# A helical minibinder against a response regulator receiver protein

The target, a response regulator receiver protein from Geobacteraceae: MEKRKVLFVDDDVQYLRLLISIVTDVGFDSCRASSAEEALALLATKRFEMMVTDLQMPGMDGLELSTLAKRLDPDMEIVLVTGAVSPEVLVRAATIGISTVLAKPCRVEEIKALVQEGAGASIPAAPTGSGAWRLGRCC

The starting binder, 72 residues long: PPPPPPAANLSPAQRERKFRTIQEYKRRLDLDEPDAPFTLAFMAIAYLRLGFPRKARRTARQAIELYRRARQ

A model of the two together, with the target as the first chain:
Amino acid sequence: MEKRKVLFVDDDVQYLRLLISIVTDVGFDSCRASSAEEALALLATKRFEMMVTDLQMPGMDGLELSTLAKRLDPDMEIVLVTGAVSPEVLVRAATIGISTVLAKPCRVEEIKALVQEGAGASIPAAPTGSGAWRLGRCC
Amino acid sequence: PPPPPPAANLSPAQRERKFRTIQEYKRRLDLDEPDAPFTLAFMAIAYLRLGFPRKARRTARQAIELYRRARQ
């Protein structure tokens, strides 16, 4: 019996608890990591359909983590979460192969939709620095 | 050794959609509008997907510079 698994990476422990509850509510398994280093250790031993990572973390940030994660599993979908979306972040994320960038604060429904539907999720977008930016697959 | 061009991984229909997307962004682009840096960013991403890395870099630089000016 294969389980769909989501990896959540954020140094904010209380936020991780919220994300875990969301995933459990929709019937997915999840793991959590409070650092990029912990996330890489999990990725080395387990398979995940999706990684949802914060951009701004002490040490290795979410873009650096995503670069390494894509080397380990090019088919894993990555969602990047950030307090401020910029053109530079969008271009860098697309180059790495990140499928979606979410602006903080993330709504519960945005996270549910991404977990359930992946890159094809229909998410209400706010155009200026909030909501979700779909970057597409590839490269 | 040269990297394989990203465009080789796109179907003809995908390439046509990417070209159409770029043309729509160009038509709608207004550098005085607040969303112009993001329009340029998505144009840069489309150029990257089509295998035009030099255009992608130039367009991305334009987006980043415009964004920084708007924030001053």

The site had two parts. One was a largely nonpolar stretch of the target, running from Val85 and Ser86 into a helix bearing Pro87, Glu88, Leu90, Val91, Ala94 and Thr95. The other was the target's C-terminal tail, from Trp133 to Cys139. Helix 2 of the three-helix binder bridged both, while helix 3 lay against Ser86, Pro87, Glu88 and Val91.

All structures and outcomes here were computed, and none came from an experiment. Each design was made from the best one so far, called the template, and compared with it.

## Helix 3 beside the target's Pro87

With A63R, the predicted affinity of the binder for the target fell sharply. In the template, the binder's Ala63 on helix 3 only grazed the target's Pro87. With arginine there, no reliable binding arrangement emerged, so no new contacts could be read. A long, charged side chain probably could not fit so close to the target's helix.

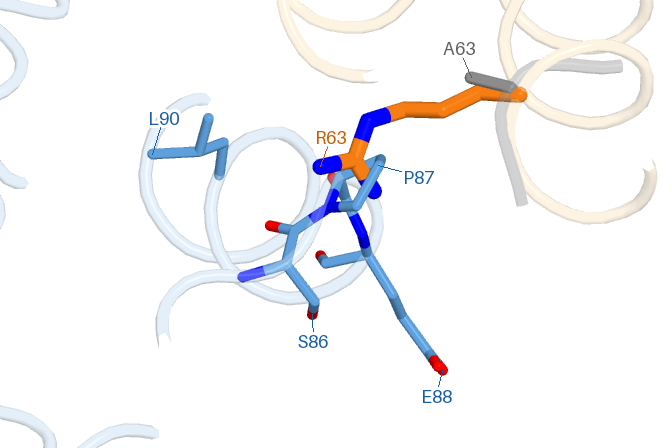
A63R laid onto the template's pose near Ser86, Pro87, Glu88 and Leu90, with the old side chain gray, the new one orange and target residues blue. Here and below, any dashes link polar atoms that lie close in one sampled model; a bond that most other predictions lack is treated as absent in the text.

Predicted binding after A63F was greatly reduced. Phenylalanine is nonpolar and can stack against proline, yet this complex also could not be modelled with confidence. Two chemically different large residues had fared alike, which suggested that the difficulty was size. The starting design remained the template.

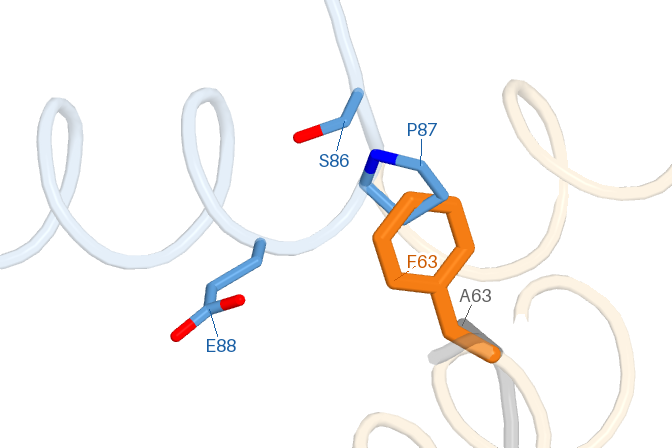
A63F laid onto the template's pose near the target's Ser86, Pro87 and Glu88.

## The target's tail and the binder's periphery

The R49L variant's predicted affinity increased. The binder's Arg49, on helix 2, had hydrogen-bonded to the backbone of the target's Ala94 and Leu135 and packed against Cys138. Leucine gave up those bonds and only brushed Leu135, Gly136 and Arg137. Elsewhere, however, the binder's Leu10 now rested on the target's Arg137, and its Phe38 reached Trp133. The shorter, neutral side chain may have let the tail settle more favorably against the binder. This design became the template.

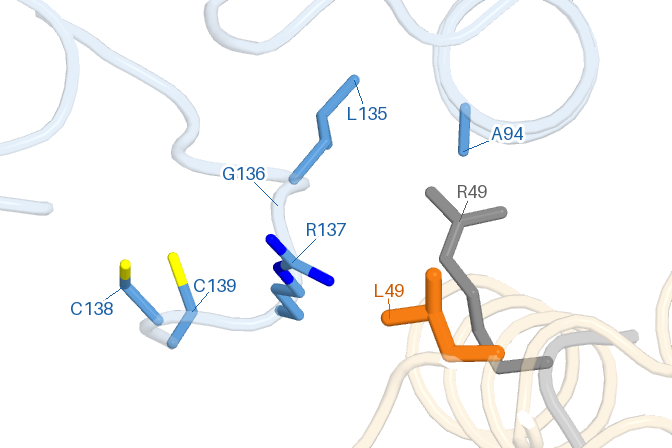
R49L with the target's Ala94 and tail residues Leu135 to Cys139.

P6M likely made the binder neither tighter nor looser. Pro6, in the binder's N-terminal loop, had no consistent contact, and methionine just reached the target's Ala94, Thr95 and Gly97. Such glancing contact probably buried too little surface to matter, and the mutation was not kept.

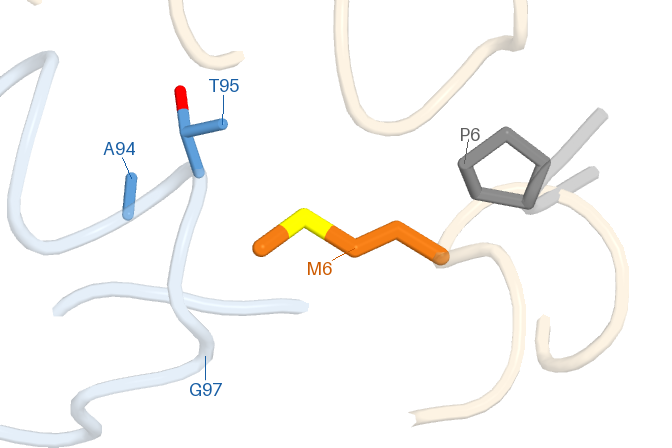
P6M near the target's Ala94, Thr95 and Gly97.

With R71Q, the modelled affinity stayed about where it was. Neither arginine nor glutamine at this position, at the end of the binder's helix 3, made lasting contact with the target. The positive charge seemed dispensable, but the template was left unchanged.

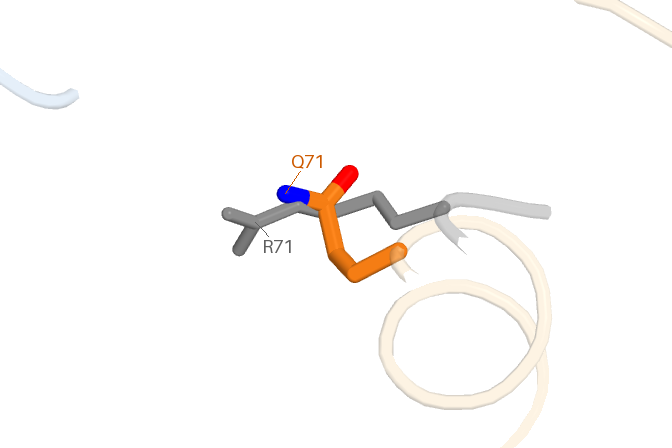
R71Q, with no target residue close enough to draw.

Predicted binding after N9D was essentially unchanged. Asn9, in the binder's N-terminal loop, lightly touched the target's Arg137, and aspartate did the same. Opposite charges might have paired here, but no salt bridge appeared. The binder's Lys18 gained a hydrogen bond to the backbone of the target's Cys139, without evident benefit, and Asn9 stayed.

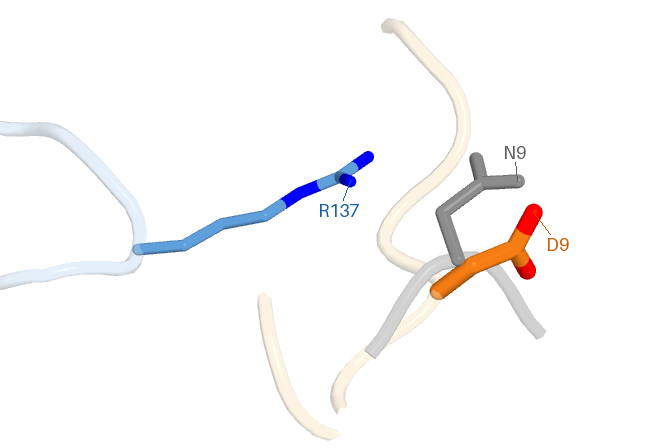
N9D beside the target's Arg137.

The T21K variant's computed affinity was maintained. Position 21, on the binder's helix 1, had no stable target contact as either threonine or lysine. The binder's Phe42 lost its packing against the target's Leu90, apparently at little cost. The mutation was not carried forward.

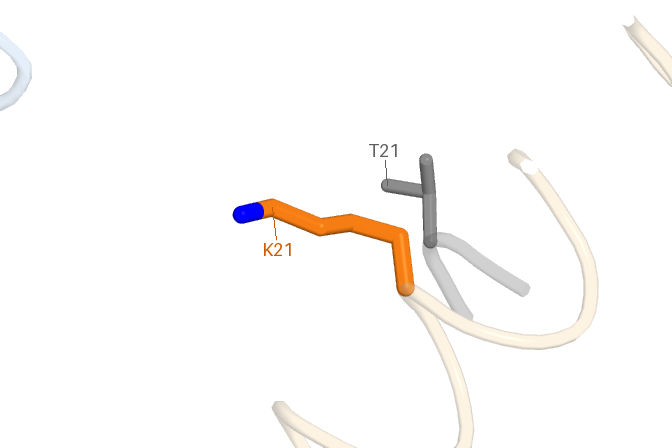
T21K, with no target residue within drawing range.

A46L was predicted to make the binder much looser. Ala46, on helix 2, had no regular target contact, and leucine barely reached the target's Cys138. Around it, the contacts were reshuffled: the binder's Lys18 bonded to the Cys138 backbone and its Phe38 met Pro127 and Thr128, while Leu10 left the target's Arg137 and Phe42 left Leu90. The added bulk may have pushed the tail into a less favorable position, so alanine stayed.

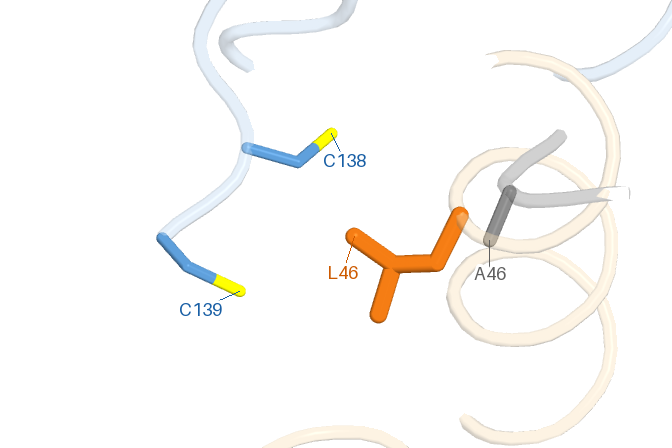
A46L near the target's Cys138 and Cys139.

## The face of helix 2 and its surroundings

With F42L, the predicted affinity rose. The binder's Phe42, on helix 2, had packed against the target's Leu90, Trp133 and Leu135, whereas leucine kept only Trp133. The contacts alone did not explain the gain, although a smaller nonpolar side chain may have fitted more easily between the target's helix and tail. This design, carrying R49L+F42L, became the template.

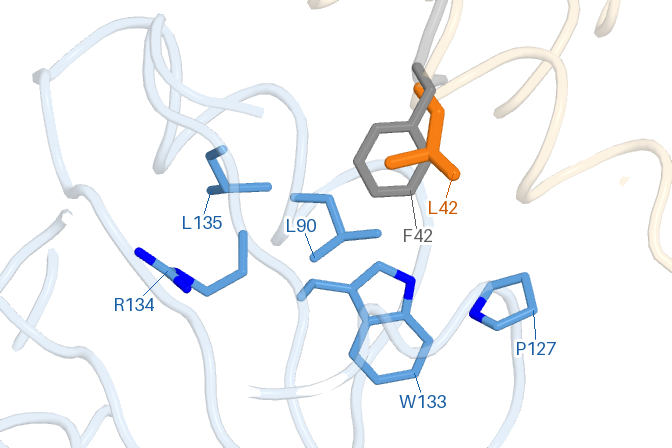
F42L among the target's Leu90, Pro127, Trp133, Arg134 and Leu135.

Modelled binding after T59Y was about the same. Thr59, on the binder's helix 3, did not engage the target, and even the much larger tyrosine found no steady partner. The position appeared to lie outside the interface, and threonine was retained.

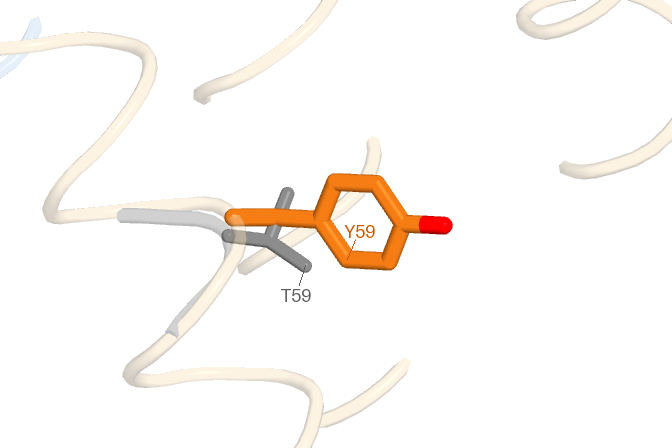
T59Y, with no target residue near enough to show.

When P6M was made on this template, predicted affinity was maintained. Here the binder's Pro6 already rested on the target's Thr95, and methionine extended that contact to Ile96 and Gly97. The wider reach may have been offset by replacing rigid proline with a flexible residue. Proline was kept.

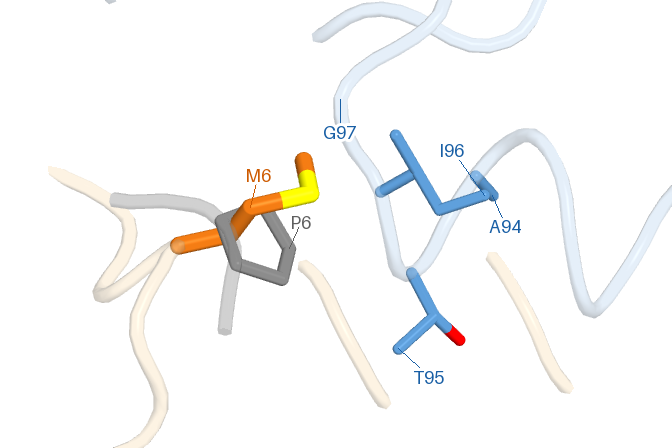
P6M beside the target's Ala94, Thr95, Ile96 and Gly97.

L48V likely made the binder far looser than the template. Leu48, on helix 2, lay against the target's Ala94 and Thr95, and valine lost both contacts. Valine is also nonpolar, but it is shorter and less suited to a helix. Reach seemed to matter at this position, and leucine stayed.

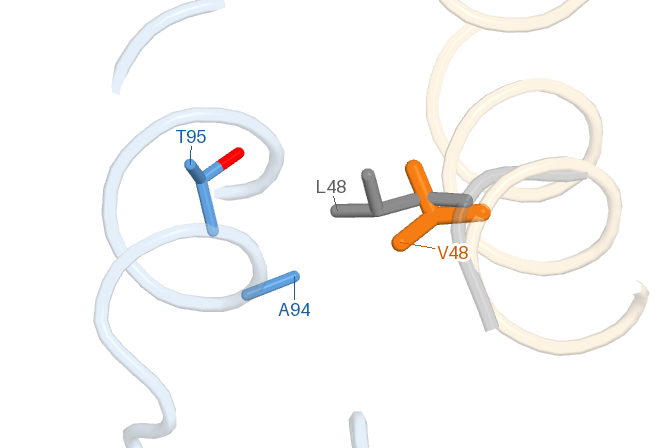
L48V opposite the target's Ala94 and Thr95.

With R17A, the expected affinity held roughly level. Arg17, on the binder's helix 1, had only skimmed the target's Cys138, and alanine made no consistent contact. That light touch apparently contributed little, and the template stood.

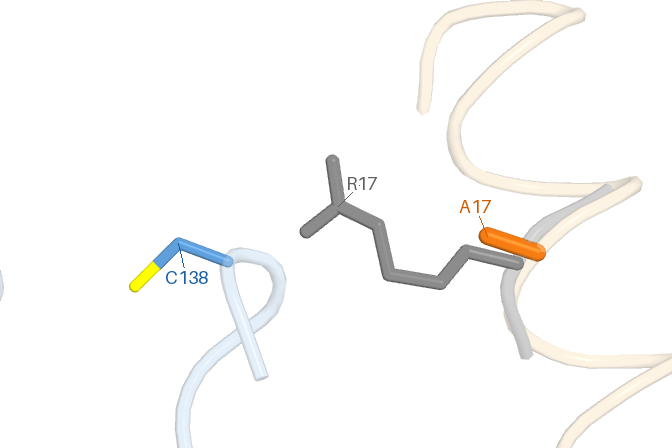
R17A near the target's Cys138.

Predicted binding after I45L was severely reduced. The binder's Ile45, in the middle of helix 2, sat against the target's Leu90, Val91 and Ala94. With leucine, the complex had no dependable arrangement. The two residues share a size and a nonpolar character but branch at different carbons, so this patch probably required the shape of isoleucine, which was retained.

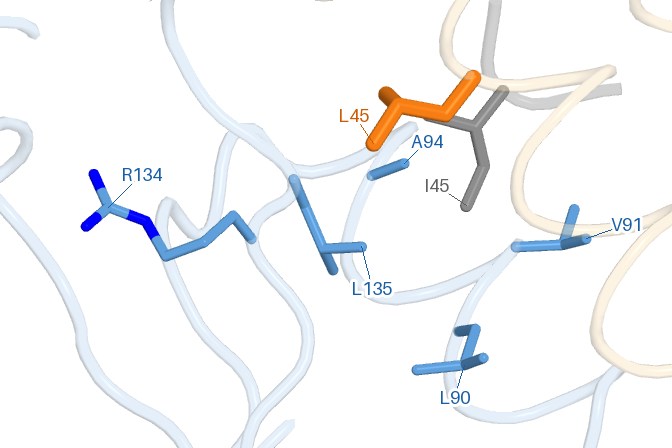
I45L among the target's Leu90, Val91, Ala94, Arg134 and Leu135.

## Around the target's Pro87, Val91 and Arg137

The A63G variant's predicted affinity was maintained. Glycine grazed the target's Pro87 just as alanine had, and the binder's neighboring Ile64 gained packing on that proline. Together with the arginine and phenylalanine designs, this suggested that position 63 mainly needed to be small. Alanine stayed in the template.

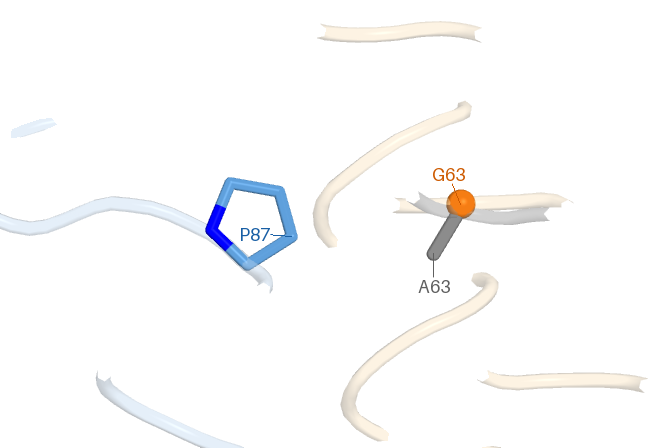
A63G beside the target's Pro87.

N9L was expected to leave the binder neither tighter nor looser. In this template, the binder's Asn9 made a hydrogen bond through its backbone to the target's Arg137, whereas leucine only touched that residue lightly. Since aspartate had also been tolerated earlier, the side chain here seemed to matter little. The mutation was not adopted.

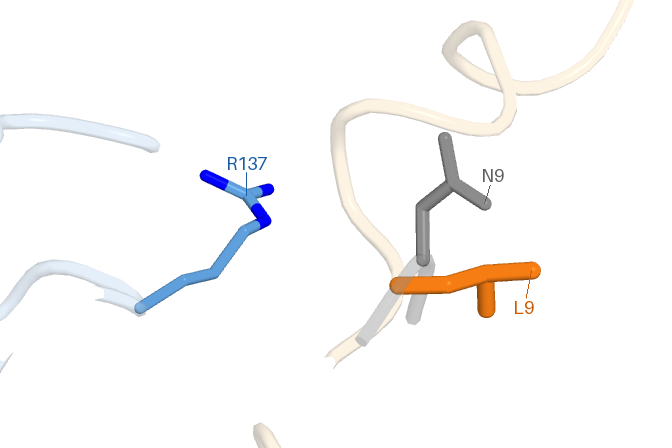
N9L beside the target's Arg137.

With A60L, the modelled affinity fell steeply. The binder's Ala60, on helix 3, packed against the target's Val91. Leucine touched both Val91 and Pro87, but the binder shifted on the target. Its Ala41 gained contact with Leu90 and its Ala63 with Pro87, while its Leu10 lost Arg137. The larger side chain probably acted as a wedge, creating contacts at the expense of the overall fit. Alanine was kept.

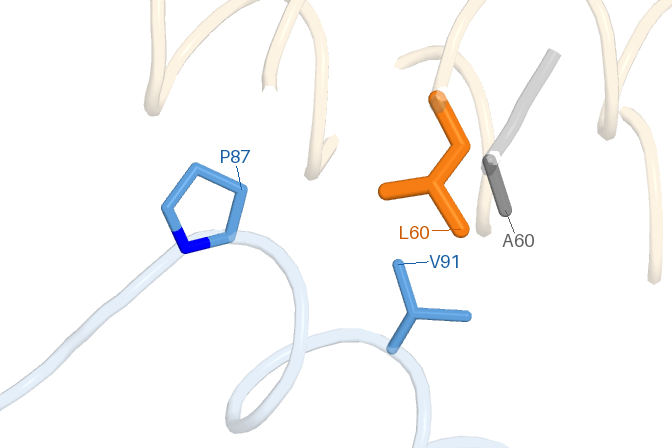
A60L against the target's Pro87 and Val91.

Computed binding after A41I was drastically reduced. Ala41, on the binder's helix 2, sat directly against the target's Pro87, and the isoleucine variant could not be placed on the target with confidence. There was probably room for a methyl group here but not for a bulky branched chain, and the mutation was dropped.

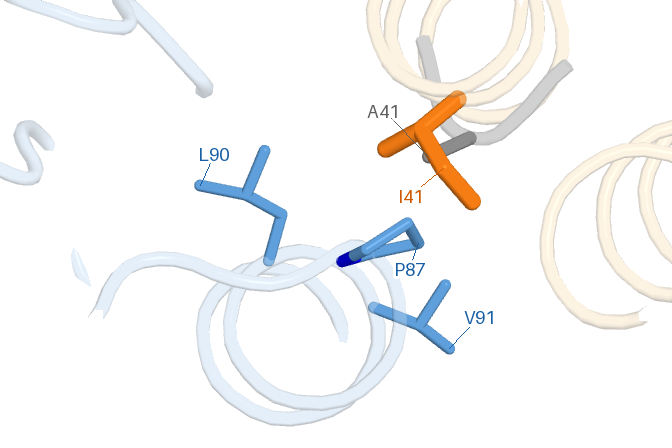
A41I near the target's Pro87, Leu90 and Val91.

The K18Q variant's predicted affinity decreased. Lys18, on the binder's helix 1, had hydrogen-bonded to the backbone of the target's Gly136 and Cys139 and packed along Arg137. Glutamine held none of these contacts. Lysine's length and positive charge probably suited the backbone oxygens at the end of the target's chain, and it stayed.

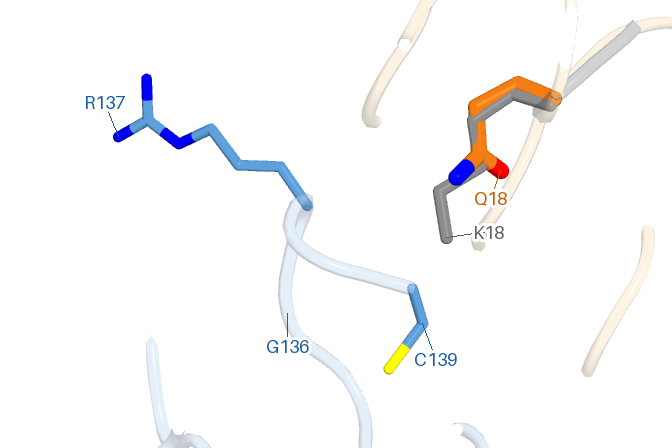
K18Q near the target's Gly136, Arg137 and Cys139.

## What this target wants from a binder

The best design carried R49L+F42L. Its interface was modelled with confidence, and it was predicted to bind far better than the starting design.

Its sequence: PPPPPPAANLSPAQRERKFRTIQEYKRRLDLDEPDAPFTLALMAIAYLLLGFPRKARRTARQAIELYRRARQ

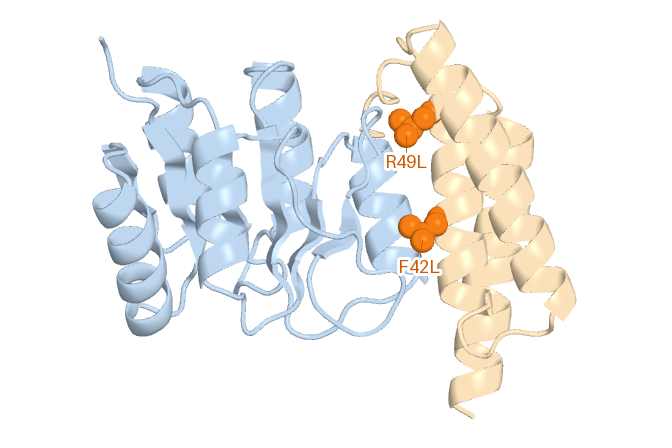
The whole final complex, with the target pale blue, the binder pale orange and the side chains that differ from the start as orange spheres.

The predictions favored a closely fitted nonpolar face against the target's helix. The binder needed Ile45 over Leu90, Val91 and Ala94, and the reach of Leu48 toward Ala94 and Thr95. Small residues were preferred at binder positions 41, 60 and 63, facing Pro87 and Val91. The binder's Phe38, Ile64 and Tyr67 completed this face, although they were never varied.

Toward the target's tail, the predictions favored leucine over phenylalanine at binder position 42, leucine over arginine at 49, and alanine over leucine at 46. Lysine at 18 supplied hydrogen bonds to the tail's backbone, and the binder's Leu10 rested on Arg137. The mutations tried at positions 6, 9, 17, 21, 59 and 71 made little difference.

The changes to avoid, by these predictions, were added bulk at 41, 46, 60 or 63, altered branching at 45, a shorter side chain at 48, and loss of the lysine at 18.